# Mutating a minibinder against FliS

The target is the flagellar secretion chaperone FliS from Gammaproteobacteria.

Target sequence: MNSGVRQYAVNSYKSGMVAEIEEASPHRLIQMLYEGGLQRIAIAKGALMRNQIAEKGENISRAIAIIGGLRSSLDLKQGEIAQNLDNLYEYMERRLLEANLKNDVAILDEVSGLLKEIKVAWDAVGA

Starting binder: SEEEEEESEIEKDKNSAKAFIELLKSPPVAIEAFKSISSRKKLLSHFKYIIKEELKAVLSSSSSSSEDEEELEEAKELYAKLIKAFNKLLDDD

Folding the sequences together gives this model.
Amino acid sequence: MNSGVRQYAVNSYKSGMVAEIEEASPHRLIQMLYEGGLQRIAIAKGALMRNQIAEKGENISRAIAIIGGLRSSLDLKQGEIAQNLDNLYEYMERRLLEANLKNDVAILDEVSGLLKEIKVAWDAVGA
Amino acid sequence: SEEEEEESEIEKDKNSAKAFIELLKSPPVAIEAFKSISSRKKLLSHFKYIIKEELKAVLSSSSSSSEDEEELEEAKELYAKLIKAFNKLLDDD
């Protein structure tokens, strides 16, 4: 396993992320979370298909953390629609945990699809 | 049976998720849902947390290697820049 190669890729990603965060609007910050979540799920799927179980678990955990952060940014006192968005995120977290436990690519695809749909709606609001 | 009940609950939750996704395609619903995002400060704190956890994973996988010293210094510098950037952005709020 090439941990040094992975470290270089991670460092390059985070360096670009710093510059983008410093200039990002609130709307762009949420877009970056959706993009990051989608990327983590895609990396986990690829790792699972290559039987790299540790890498798969790491990236699923990172996707869960991103969704958890999206949840923590919600004001649930806004009403039923905010609660429904929180419930959707919570469902996605539970499905990712199950995909990790069962090594189930179909569940990863399900969550990726849901996240893409949410991102489409977010992109449309901020344009 | 218990397995049938668990599968029924998952399917129910999946249908609820799909139903809400369909509602989000409506601009007024999406606008209302996304108004619930509280503040830029919470978002930046979450980004700081995510980056911190990723760097902890990199740093905790330490190995004894002479070439890793330069890589470790790069990781520490990146982490310091990220923390400084987040603190600056949080202070600007």

Every structure and effect described here is a computer prediction, not a measurement.

## S38K+F47H

The binder's loop residue Ser38 hydrogen-bonds to the backbone of FliS Ser73, while Phe47, on binder helix 3, rests against FliS Ile21, Leu29, Met32 and Leu33. Does S38K+F47H favor or disfavor binding?

It is predicted to favor binding strongly, and becomes the parent sequence for further mutations. His47 keeps the last three contacts and hydrogen-bonds to the backbone of FliS Leu29. Lys38 retains the backbone pairing and adds contact with FliS Leu74. Histidine may suit this site by combining a flat ring with a polar group, though either mutation could explain the gain.

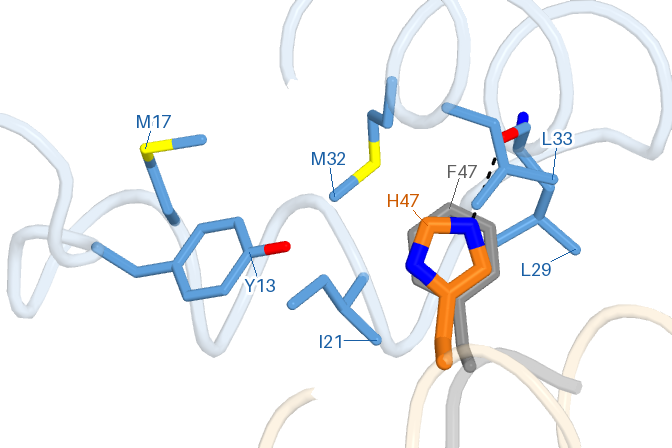
F47H beside FliS Leu29, Met32 and Leu33, with the old side chain gray, the new one orange and target residues blue. Here and below, any dashes link polar atoms that lie close in one sampled model; the description keeps to bonds found in a majority of the models.

## F20Q+F34K+E67G

Phe20, on binder helix 1, contacts FliS Ile81, Asn84, Leu85 and Leu88. Binder Phe34, on helix 2, meets FliS Trp122 and Val125, while binder Glu67 has no lasting contact. What does F20Q+F34K+E67G do to affinity?

Predicted affinity falls sharply, so the parent sequence stays. The binder shifts, and Gln20 keeps only FliS Asn84, although Lys34 still reaches its old partners. Replacing two aromatic rings with polar groups probably serves this greasy surface poorly.

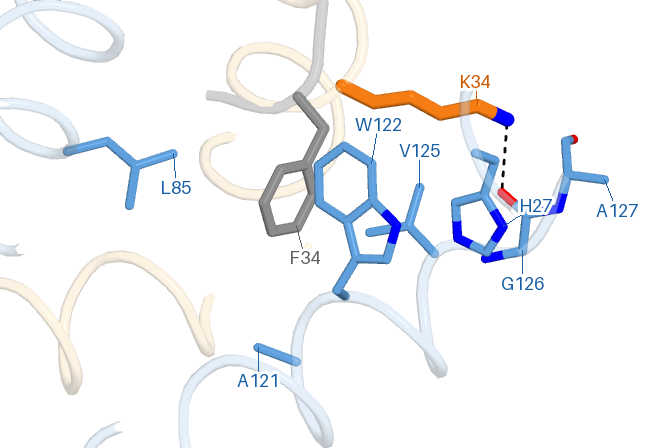
F34K with FliS His27, Trp122 and Val125.

## I21E+I37V+K38S

Binder Ile21, on helix 1, touches FliS Leu88, Glu117 and Ile118. In the binder's loop, Ile37 meets FliS Ile30 and Trp122, and Lys38 lies along FliS Ser73 to Asp75. Is I21E+I37V+K38S a gain or a loss?

It is a large predicted loss and is dropped. The binder cannot be placed reliably, so its new contacts are unknown. One suspect is its new Glu21, which would bring negative charge beside hydrophobic residues and FliS Glu117.

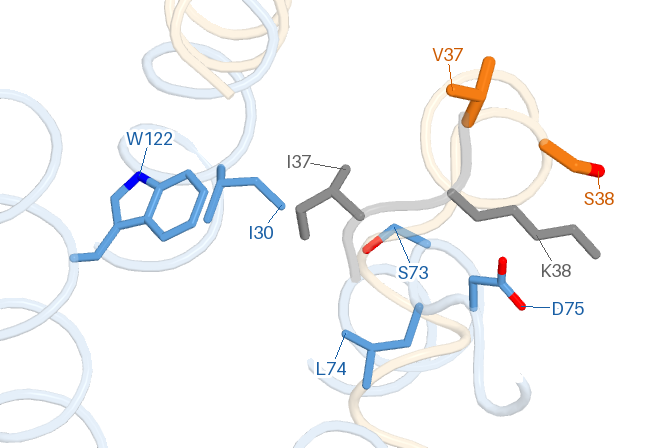
I37V and K38S overlaid on the parent's pose, near FliS Ile30, Ser73, Asp75 and Trp122.

## E54I+L78Y+K81E

Binder Glu54, on helix 3, forms salt bridges with FliS Arg40 and Arg62. On binder helix 4, Leu78 meets FliS Tyr13 and Lys14, and Lys81 grazes FliS Val18. True or false: E54I+L78Y+K81E weakens binding?

True, predicted binding is much weaker, and the parent sequence stands. No dependable structure emerges. Isoleucine cannot form those salt bridges, a plausible cost, but the other mutations may contribute.

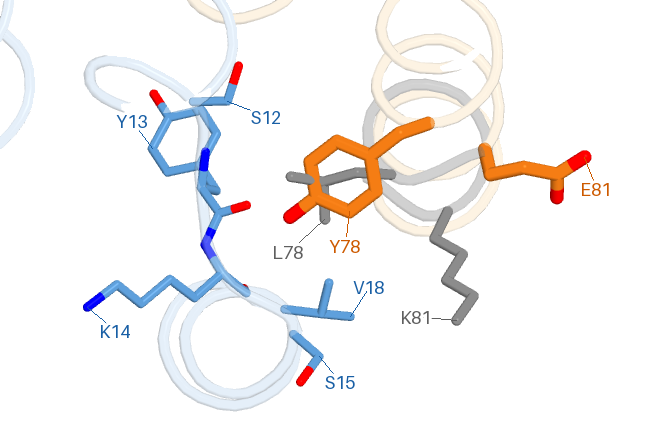
L78Y and K81E overlaid on the parent's pose, near FliS Tyr13, Lys14 and Val18.

## D13W+K25N+L78W

On binder helix 1, Asp13 touches FliS Tyr91 and pairs with its Arg94, while Lys25 pairs with FliS Glu117. Binder Leu78 sits against FliS Tyr13 and Lys14. Does D13W+K25N+L78W favor binding?

The prediction strongly disfavors it, and the variant is set aside without a trustworthy pose. Removing two salt bridges while adding two bulky rings may cost both attraction and fit.

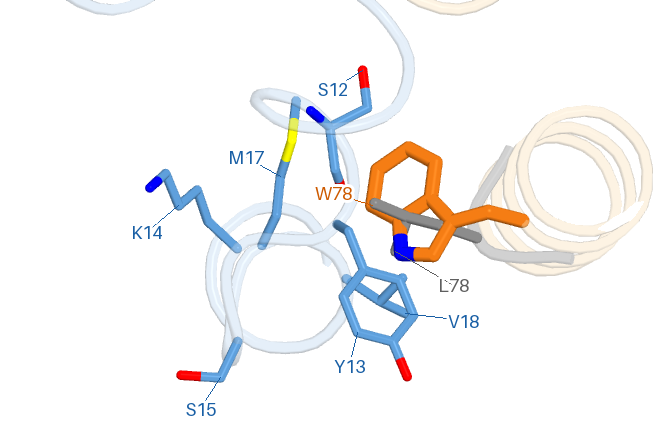
L78W with FliS Tyr13, Lys14 and Met17.

## D13E+I37V+L89Q

Binder Asp13 contacts FliS Tyr91 and Arg94, binder Ile37 meets FliS Ile30 and Trp122, and Leu89, on binder helix 4, touches FliS Ile21 and Glu22. How does D13E+I37V+L89Q affect affinity?

It raises predicted affinity, and all three mutations join the parent sequence. Each new residue keeps the same partners, so the contacts do not explain the gain. Valine is tolerated here, suggesting that I37V was not the main problem in I21E+I37V+K38S.

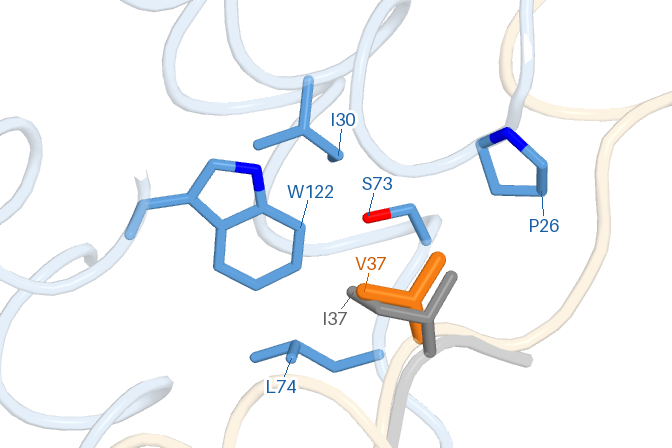
I37V with FliS Ile30 and Trp122.

## L43V+K81W+Q89N

Leu43, on binder helix 3, nestles among FliS Pro26, Leu29, Ile30 and Ser73. Binder Lys81 skims FliS Val18, and binder Gln89 touches FliS Ile21 and Glu22. Is L43V+K81W+Q89N a gain or a loss?

The modelled loss is large, and nothing is kept. The binder moves, Val43 retains only FliS Leu29, and neither Trp81 nor Asn89 makes lasting contact. The shorter side chains at 43 and 89 may lack the necessary reach.

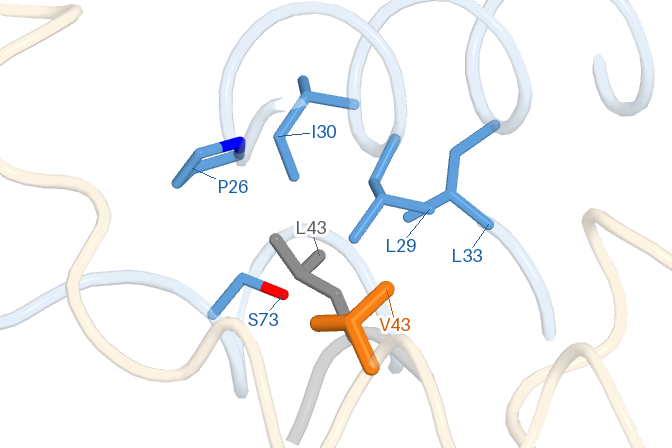
L43V with FliS Pro26, Leu29, Ile30 and Ser73.

## I10Q+L44E

Ile10, on binder helix 1, brushes FliS Tyr91 and Arg95, while Leu44, on binder helix 3, leans on FliS Leu29. True or false: I10Q+L44E makes a weaker binder?

True, it is predicted to be far weaker and is discarded. Its placement is uncertain, but a charged glutamate would probably be a poor neighbor for the target's hydrophobic Leu29.

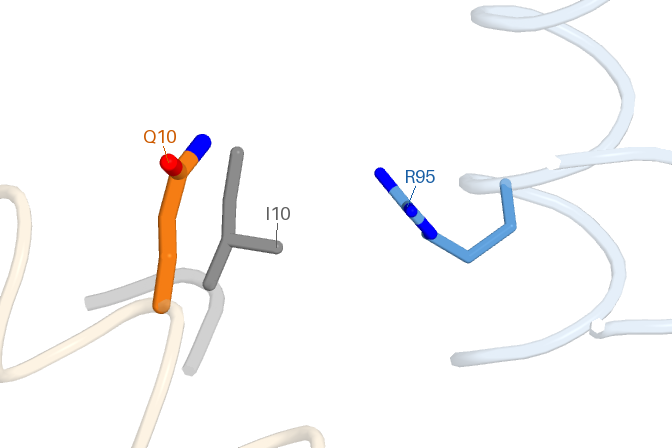
I10Q with FliS Arg95.

## E32D+S36L

On binder helix 2, Glu32 touches FliS Ile81. Binder Ser36 pairs backbones with FliS Asp75 and fits against its Gln78 and Ala82. Does E32D+S36L help or hinder binding?

It greatly hinders predicted binding, so the parent sequence is retained. There is no reliable pose to inspect. Leucine may crowd the backbone pairing, and the shorter aspartate may miss FliS Ile81.

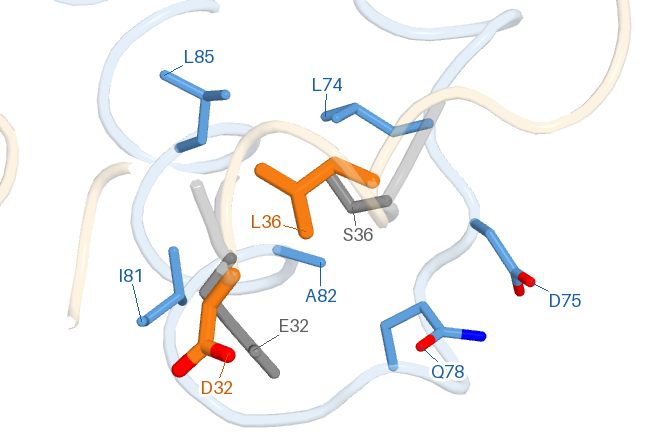
S36L and E32D with FliS Asp75, Gln78, Ile81 and Ala82.

## L24A+E32M

Leu24, on binder helix 1, lightly contacts FliS Ile118 and Ala121, and binder Glu32 rests on FliS Ile81. What does L24A+E32M do to affinity?

Computed affinity drops steeply, and neither mutation is kept. Ala24 only grazes FliS Ile81, Met32 only grazes FliS Gln78, and binder Ser36 loses its own contact with that glutamine. Both mutations may loosen the local packing.

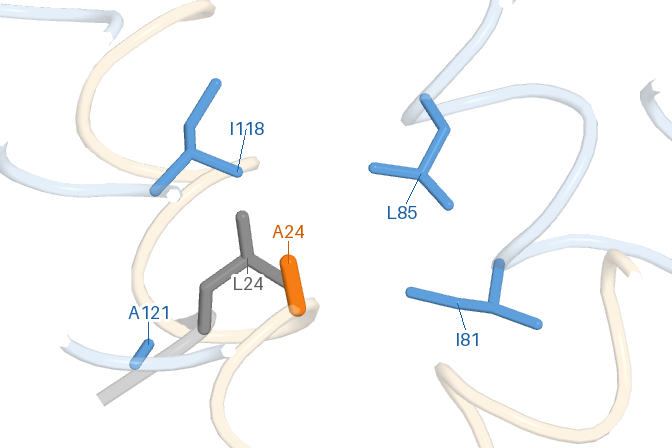
L24A with FliS Ile81, Ile118 and Ala121.

## I31V+L44D

Ile31, on binder helix 2, contacts FliS Val125, and binder Leu44 contacts FliS Leu29. Does binding gain or lose from I31V+L44D?

It is expected to lose heavily, leaving the parent sequence unchanged. The binder repositions and gains some contacts elsewhere, but both new residues hardly reach their partners. Reduced hydrophobic contact is a likely cause.

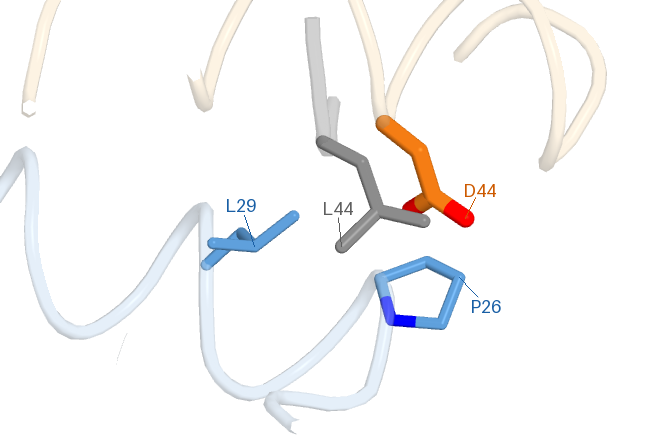
L44D near FliS Pro26 and Leu29, with the parent overlaid on the variant's pose.

## L44A+L82M

Binder Leu44 sits on FliS Leu29, while Leu82, on binder helix 4, meets FliS Tyr13, Met17 and Val18. True or false: L44A+L82M weakens binding?

True, modelled binding is far weaker, and the variant is dropped. In a shifted pose, Ala44 just brushes FliS Leu29 and Met82 has no stable partner. Glutamate, aspartate and alanine at 44 have all accompanied losses, suggesting that leucine's bulk matters, though none was tested alone.

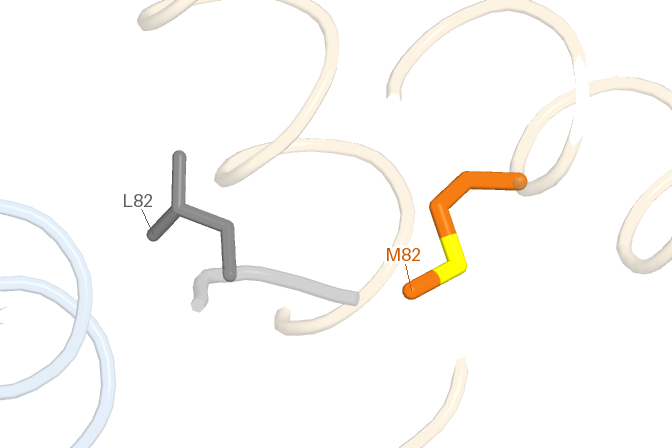
L82M, with the parent overlaid on the variant's pose.

## H46I+I50L

On binder helix 3, His46 touches FliS Gly69 and hydrogen-bonds to the backbone of its Ala65. Binder Ile50 contacts FliS Ile66. Does H46I+I50L favor or disfavor binding?

It favors predicted binding and becomes the parent sequence. Ile46 gives up the hydrogen bond but spreads across FliS Gly69, Ser72 and Ser73, while Leu50 covers FliS Ala65 and Ile66. Together, these aliphatic side chains may fit better over a stretch of mostly small residues.

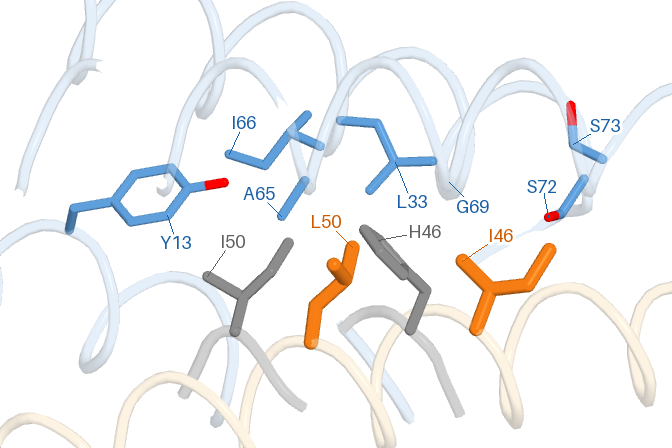
H46I and I50L with FliS Ala65, Ile66, Gly69, Ser72 and Ser73.

## R40M+S62E+Q89E

Arg40, on binder helix 3, hydrogen-bonds to the FliS backbone at Ile21, Glu22 and Ala24 and touches its Pro26. Binder loop residue Ser62 skims FliS Met1, and binder Gln89 meets FliS Ile21 and Glu22. How does R40M+S62E+Q89E change affinity?

Predicted affinity is greatly reduced, and the mutations are left behind. Met40 contacts FliS Ser25, Pro26 and Leu29 but makes none of those hydrogen bonds, probably a costly trade. Glu89 keeps only faint contact, perhaps repelled by FliS Glu22, and Glu62 remains marginal.

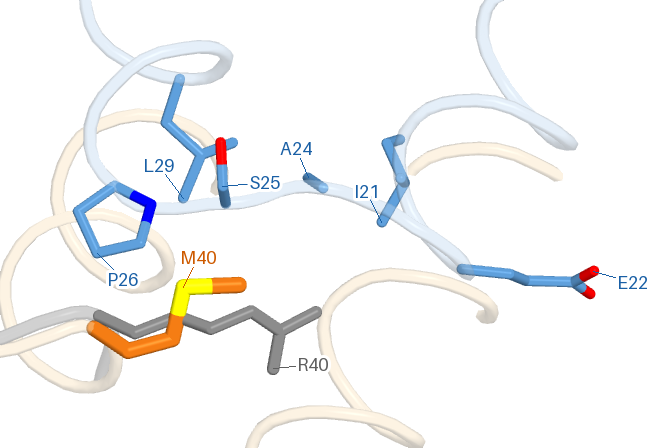
R40M with FliS Ile21, Glu22, Ala24 and Pro26.

## E13R+E71L

Binder Glu13 touches FliS Tyr91 and forms a salt bridge with its Arg94. Glu71, on binder helix 4, meets FliS Gly4. Is E13R+E71L a gain or a loss?

The prediction is about a wash, so the parent sequence stays. Arg13 keeps FliS Tyr91, pairs with its Glu90 and hydrogen-bonds to its Asn87 backbone, while Leu71 touches FliS Arg6. One salt bridge may simply substitute for another.

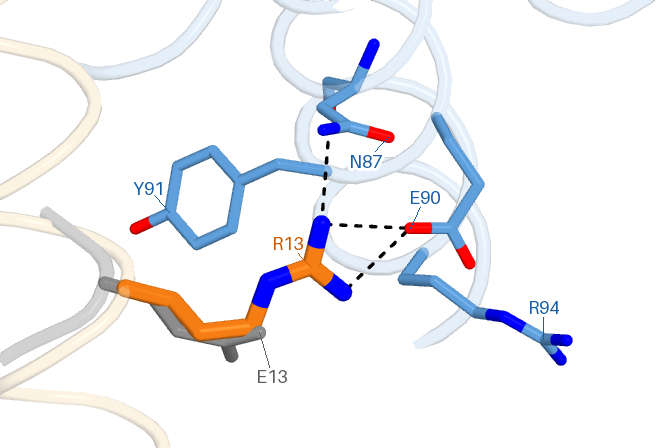
E13R with FliS Asn87, Glu90, Tyr91 and Arg94.

## E32A+K38E

Binder Glu32 contacts FliS Ile81. Binder Lys38 hydrogen-bonds to the FliS backbone at Ser72 and Ser73 and lies along its Leu74 and Asp75. True or false: E32A+K38E weakens binding?

True, computed binding is much weaker, and the variant is not kept. Ala32 merely brushes FliS Gln78, and Glu38 holds no lasting contact. Repulsion from FliS Asp75 may push the loop away, compounding the lost packing at 32.

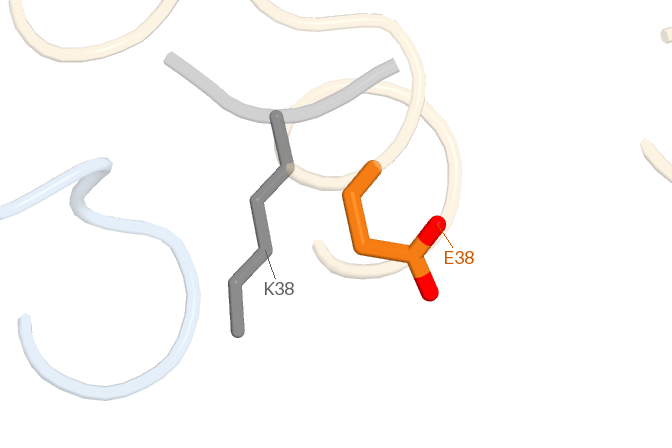
K38E, with the parent overlaid on the variant's pose.

## What FliS wants from a binder

The best design carries D13E+I37V+S38K+H46I+F47H+I50L+L89Q. It has a confidently modelled interface and is predicted to bind far better than the starting binder.

Final sequence: SEEEEEESEIEKEKNSAKAFIELLKSPPVAIEAFKSVKSRKKLLSIHKYLIKEELKAVLSSSSSSSEDEEELEEAKELYAKLIKAFNKQLDDD

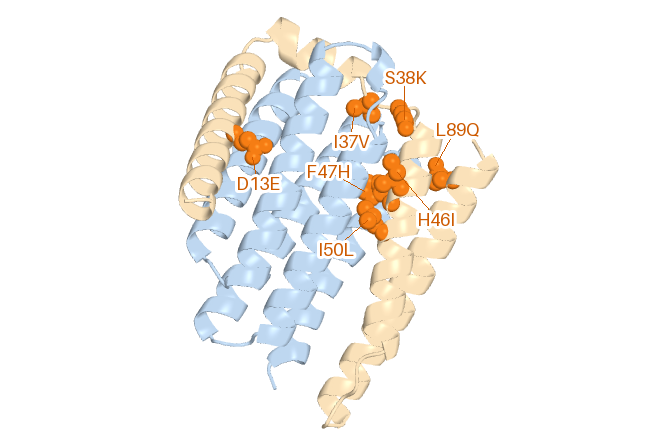
The final complex, with FliS pale blue, the binder pale orange and side chains that differ from the start as orange spheres.

Because mutations always came in groups, preferences at single positions are inferences. The predictions favor substantial hydrophobic side chains: binder Phe20, Ile21 and Phe34 against the FliS surface that includes Leu85, Leu88, Ile118 and Trp122; binder Leu43 and Leu44 around FliS Leu29; binder Ile46 and Leu50 along FliS Ala65 to Ser73; and binder Leu78 and Leu82 near FliS Lys14.

They also favor polar contacts with the target's backbone, made by the binder's small Ser36 and its Lys38, Arg40 and His47, along with salt bridges from binder Lys25 and Glu54. Binder position 13 appears to accept either charge, 37 accepts valine and 89 accepts glutamine.

The predictions argue against polar replacements for the binder's hydrophobic anchors, negative charge at its positions 21, 38 or 44, extra bulk at 36 or 78, and shorter side chains at 32, 43, 44 or 89.